# Design review of a nanobody against McbR

The starting design is a nanobody that sits against a largely helical surface of McbR, an HTH-type transcriptional regulator from Clostridium. The complexes described here are models, and every binding outcome is a prediction drawn from them.

Target: MSVLPKIGNKVSLTQRAYDTIKDAIIMNYFKPGDILSEERLADELAISRTPVRSALKMLSIEHLIVLNPSKNVVVSDISPKDVQEVTIVRSSLETTAVSLLASTISENQIIMLKSIVNKQEKAVQNNDYQLFIKFYYEFHVVIGELTNNKWLFEMIKNVNTIMQRYLILSGTLKQHSKKAICEHYCIIDKLEKGDANAAEAKMREHLNNVNEQIFI

Starting design: EVQVVESGGGLVQPGGSLRLSCAASGFSSSFSDLDIGWYRQAPGNQHERVAIIYSSGLKIYPDSVKGRFTISRDNAKNTGYLQMNSLKSEDTAVYYCATLEKYSRVGWDIYWGQGTQVTVSS

Numbering runs sequentially along each chain, and residues are the nanobody's unless assigned to the target.

In CDR2, Tyr54 and Ser56 hydrogen-bond to target Asp23 and Thr20, while Ile52 and Ile60 lie against target Tyr29. In CDR3, Val106 meets target Val141 and Phe153, Asp109 forms a salt bridge with target Lys119, and Ile110 covers target Leu131 and Phe135. Framework residues Gln46 and His47 touch the target from Asn126 to Asp128.

1. Tyr54→Lys/Tyr103→Ala ranks far lower than the starting design. The tyrosines hydrogen-bond to target Asp23 and Glu138 respectively, so both loops may lose an anchor. The variant has no reliable placement, and the two effects cannot be separated.

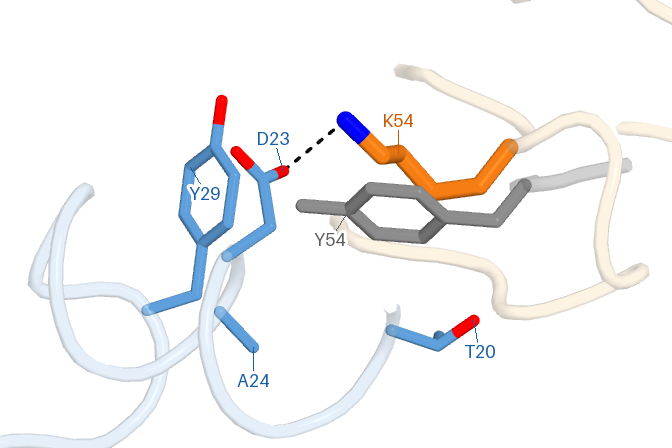
Tyr54→Lys beside target Thr20 and Asp23, with the old side chain gray, the new one orange and target residues blue. Here and below, any dashes link polar atoms that lie close in one sampled model; the description keeps to bonds found in a majority of the models.

2. With Arg105→Leu/Asp109→Glu, predicted affinity is much lower. Arg105 has no steady partner in the starting design, whereas Asp109 pairs with target Lys119. Glutamate keeps the charge but may be too long, although the model is too uncertain to show this.

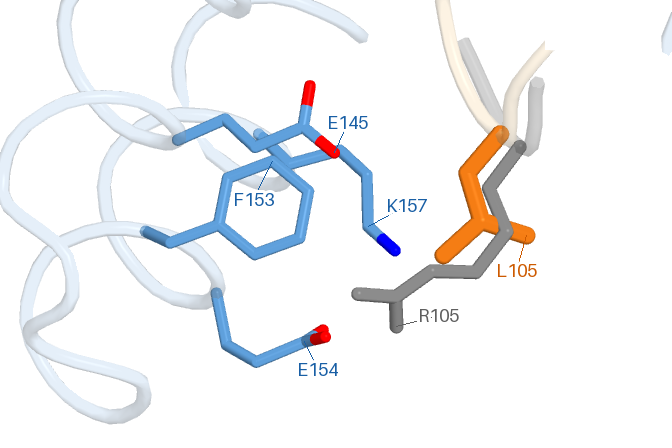
Arg105→Leu near target Phe153, Glu154 and Lys157.

3. Tyr54→Phe/Arg105→Ser/Trp108→Phe is far less likely to bind, by the model. It removes the hydroxyl available to target Asp23 and shrinks the ring resting on target Lys134. Either could matter, but no dependable complex emerges.

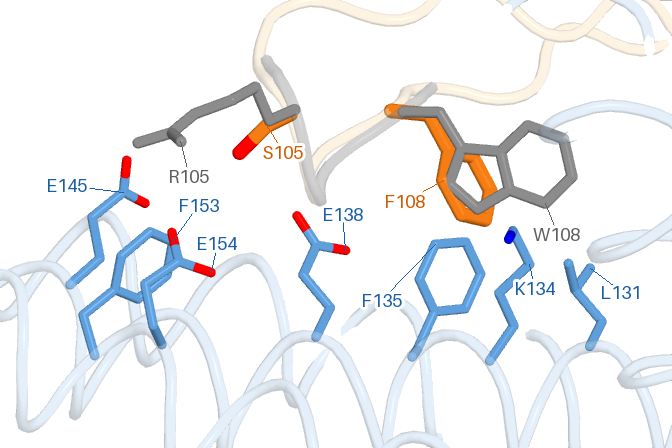
Trp108→Phe and Arg105→Ser with target Lys134, Phe135, Glu138 and Phe153.

4. Tyr54→His ranks far lower. The new contacts are uncertain, but this single replacement shows that the position matters. The shorter histidine probably cannot reproduce tyrosine's combination of packing against target Thr20 and bonding to target Asp23.

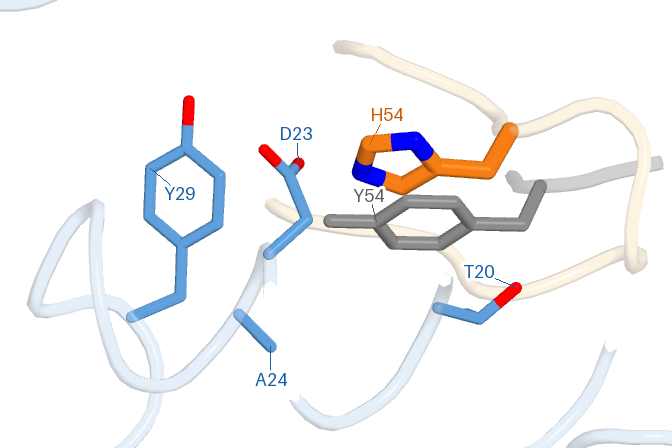
Tyr54→His among target Thr20, Asp23, Ala24 and Tyr29.

5. Val106→Ile lowers predicted affinity. Isoleucine keeps valine's contacts with target Val141 and Phe153 and also reaches target Val142. Added hydrophobic contact usually helps, so the contacts do not explain the decline.

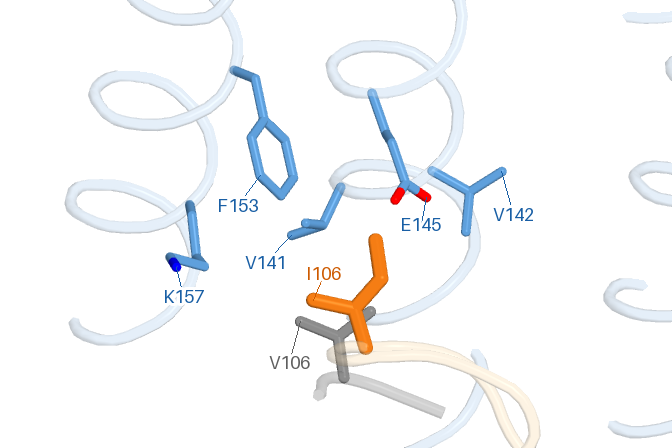
Val106→Ile beside target Val141, Val142 and Phe153.

6. Tyr54→Arg/Val106→Ile/Gly107→Arg ranks much lower. The arginines form salt bridges with target Asp23 and Glu145 respectively, and Ile106 extends to target Val142 and Glu145. However, Arg54 approaches the positive target Lys134, and the nanobody shifts, pulling Ser56 and Leu58 off target Thr20. Those costs may outweigh the new charge pairs.

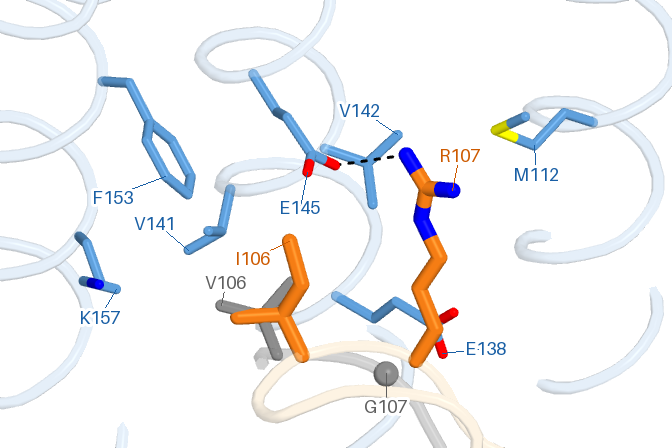
Val106→Ile and Gly107→Arg with target Met112, Glu138, Val142 and Glu145.

7. For Tyr54→Phe/Ser56→Lys, predicted affinity is far lower. The original side chains hydrogen-bond to target Asp23 and Thr20. Removing both hydroxyls and adding a long cation plausibly disrupts this patch, though the model settles on no clear arrangement.

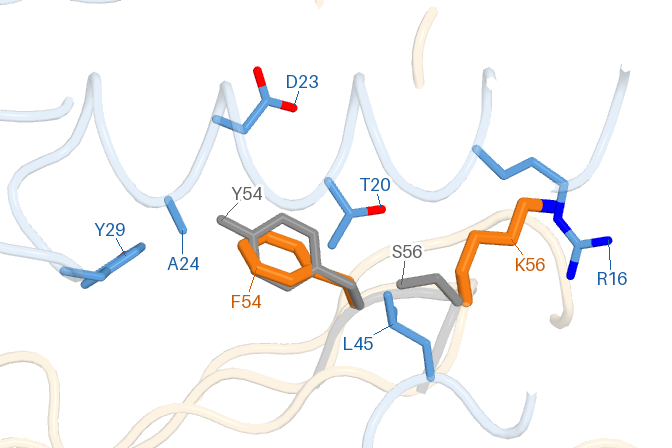
Tyr54→Phe and Ser56→Lys near target Arg16, Thr20 and Asp23.

8. Tyr54→Phe/Gly107→Asp/Asp109→Tyr is much less likely to bind, by the model. It gives up the groups that pair with target Asp23 and Lys119, and puts an acid where glycine grazes target Glu138. Each is a possible cause, with no trustworthy structure to distinguish them.

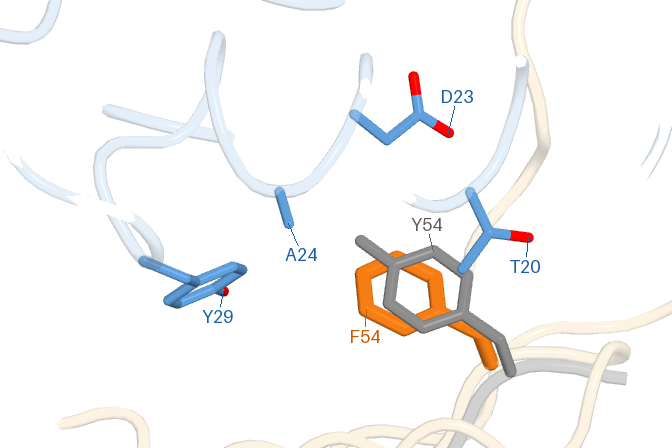
Tyr54→Phe with target Thr20, Asp23 and Tyr29.

9. Tyr54→Arg/Gly57→Ser/Asp109→Tyr ranks far lower, leaving the starting design as the best design so far. Gly57 only brushes target Glu44, so losing Tyr54 and the salt bridge to target Lys119 seems the likelier explanation. The new contacts are unresolved.

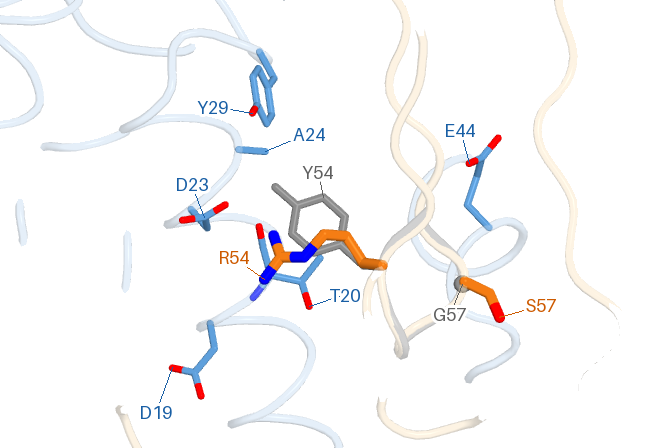
Tyr54→Arg and Gly57→Ser, laid onto the earlier design's pose, near target Asp23 and Glu44.

10. Ile60→Gln raises predicted affinity and is carried forward. Isoleucine's packing against target Tyr29 and Phe30 gives way to a hydrogen bond with the backbone of target Met27. The nanobody moves, and framework Tyr39 and Gln46 gain hydrogen bonds to target Asp128 and Asn127, which may contribute to the improvement. Tyr54 loses its bond to target Asp23, so that bond is not required in every orientation.

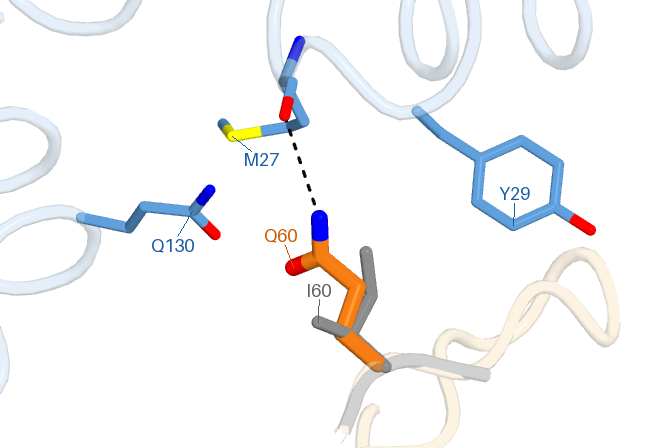
Ile60→Gln, with the old binder laid onto the new pose, near target Met27, Tyr29 and Gln130.

11. Trp108→His ranks far lower than the Gln60 design. Histidine retains the backbone bond to target Lys119 and contact with target Lys134, and adds hydrogen bonds to target Glu138. Meanwhile, Tyr103 loses its bond to that glutamate and Leu58 leaves target Tyr29. In this setting the exchange appears unfavorable.

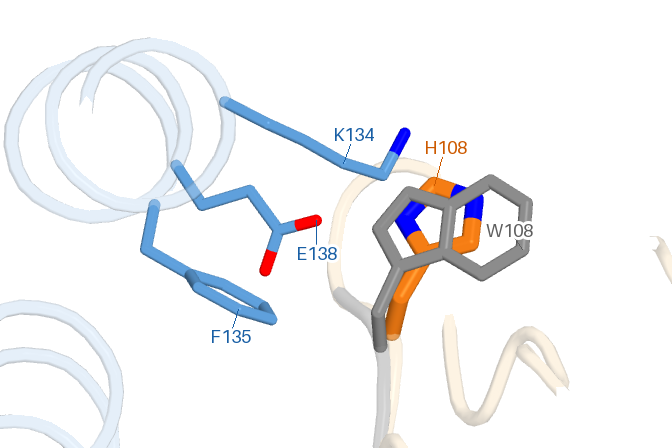
Trp108→His beside target Lys134, Phe135 and Glu138.

12. Arg105→Glu/Val106→Ile ranks higher and, with Gln60, gives the best design so far. In the Gln60 design, Arg105 pairs with target Glu154 but lies near target Lys157. Glutamate reverses this, pairing with the lysine while sitting near the acid. Ile106 again adds target Val142. Since isoleucine alone ranks lower in variant 5, the charge reversal or the changed orientation may be responsible, but neither is isolated.

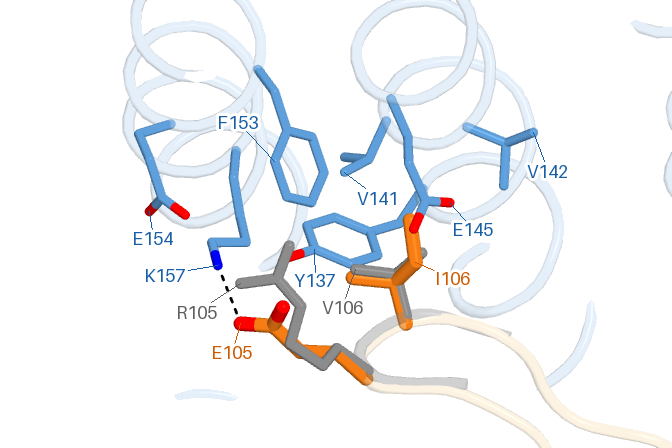
Val106→Ile and Arg105→Glu with target Val142, Phe153, Glu154 and Lys157.

13. Lys59→Thr leaves predicted affinity about the same and is not kept. Both side chains only skim target Tyr29, which suggests that length and charge matter little here in this orientation.

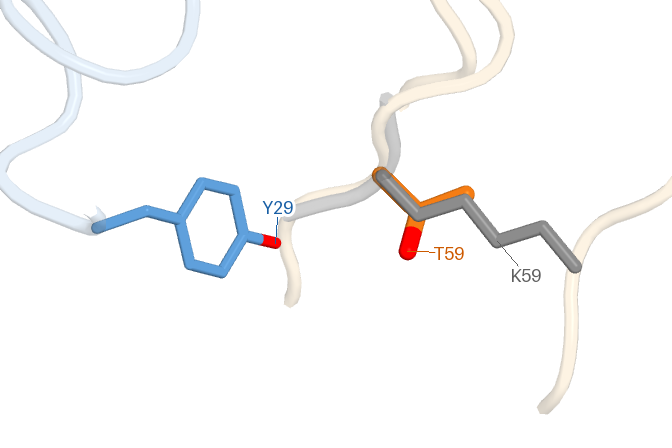
Lys59→Thr beside target Tyr29.

14. Tyr54→Phe/Gln60→Ile/Ile106→Val is far less likely to bind, by the model. Positions 54 and 60 trade hydrogen bonds with target Gln130 and Met27 for packing around target Tyr29, and Val106 falls short of target Val142. The nanobody shifts and Tyr39 releases target Asp128. The added nonpolar contact apparently fails to cover these combined losses.

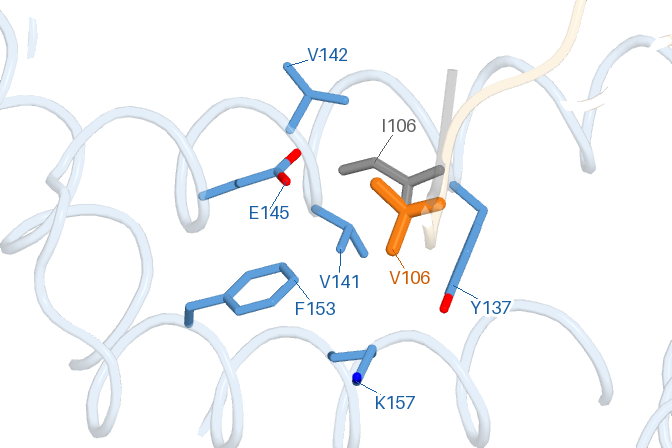
Ile106→Val near target Val141, Val142 and Phe153.

15. With Leu58→Gly/Lys59→Thr/Trp108→His, predicted affinity is far higher, and all three replacements are carried forward. Leucine's contacts with target Ala24 and Tyr29 disappear, Thr59 makes a backbone hydrogen bond to target Thr20, and His108 bonds to target Glu138. The nanobody resettles, losing Tyr39's hold on target Asn126 and Asp128, while Gln41 bonds to the backbone of target Asn126, and His47 to that of target Asn126 and Asn127. Tried singly on earlier designs, Thr59 is neutral and His108 strongly unfavorable. Glycine may permit an orientation that suits them, but it is never tested alone.

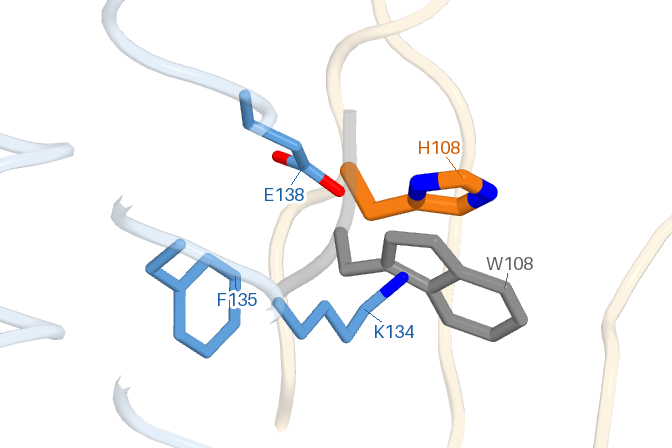
Trp108→His with target Lys134, Phe135 and Glu138.

16. Glu105→Trp/Ile110→Phe ranks much lower than the best design so far. It removes the salt bridge to target Lys157 and enlarges the side chain against target Phe135. Lost charge pairing or crowding could be responsible, although the variant cannot be placed with confidence.

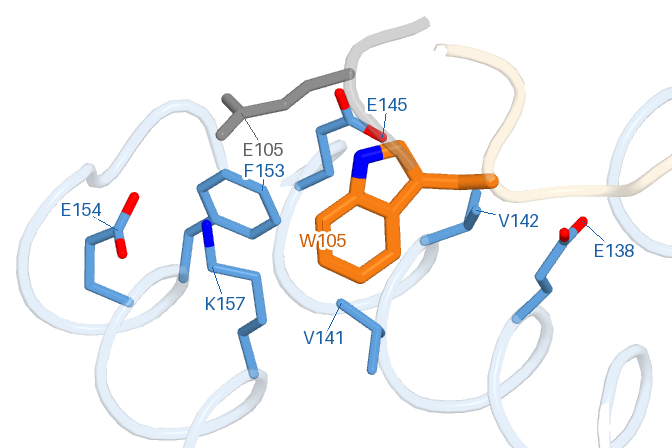
Glu105→Trp, laid onto the earlier design's pose, near target Glu145, Phe153 and Lys157.

The best design overall is variant 15, which carries Leu58→Gly/Lys59→Thr/Ile60→Gln/Arg105→Glu/Val106→Ile/Trp108→His. It ranks far higher than the start, and its interface is confidently predicted.

Final design: EVQVVESGGGLVQPGGSLRLSCAASGFSSSFSDLDIGWYRQAPGNQHERVAIIYSSGGTQYPDSVKGRFTISRDNAKNTGYLQMNSLKSEDTAVYYCATLEKYSEIGHDIYWGQGTQVTVSS

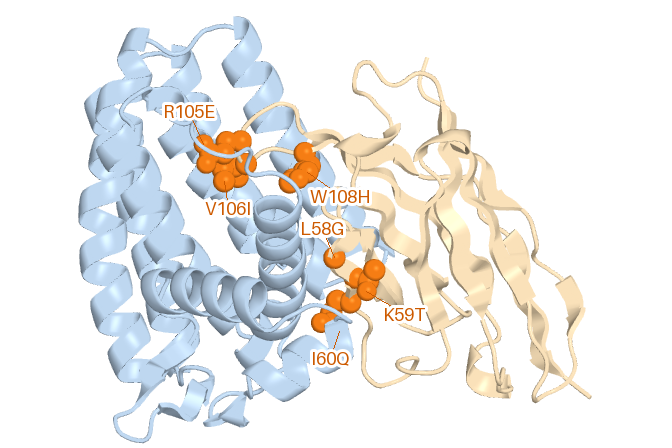
The final complex, with the target pale blue, the nanobody pale orange and side chains that differ from the start as orange spheres.

Along the target helix bearing Thr20 and Asp23, the predictions favor a CDR2 rich in hydrogen bonds. Tyr54 bonds to target Asp23, Ser56 to target Arg16 and Asp19, and Thr59 and Gln60 to target Thr20, with a small residue at 58. The framework adds a salt bridge from Arg49 to target Asp23 and backbone bonds around target Asn126.

In CDR3, they favor aliphatic side chains at 106, against target Val141, Val142 and Phe153, and at 110, against target Phe135. Acids at 105 and 109 pair with target Lys157 and Lys119. Ile106 and His108 are favored only alongside their accompanying replacements and are best transferred with them.

The predictions argue against replacing Tyr54, since every variant that does so ranks far lower, although only histidine is tested alone. On the weaker evidence of combined replacements, they also discourage altering Asp109, placing a charge at 107, or putting large aromatic rings at 105 and 110.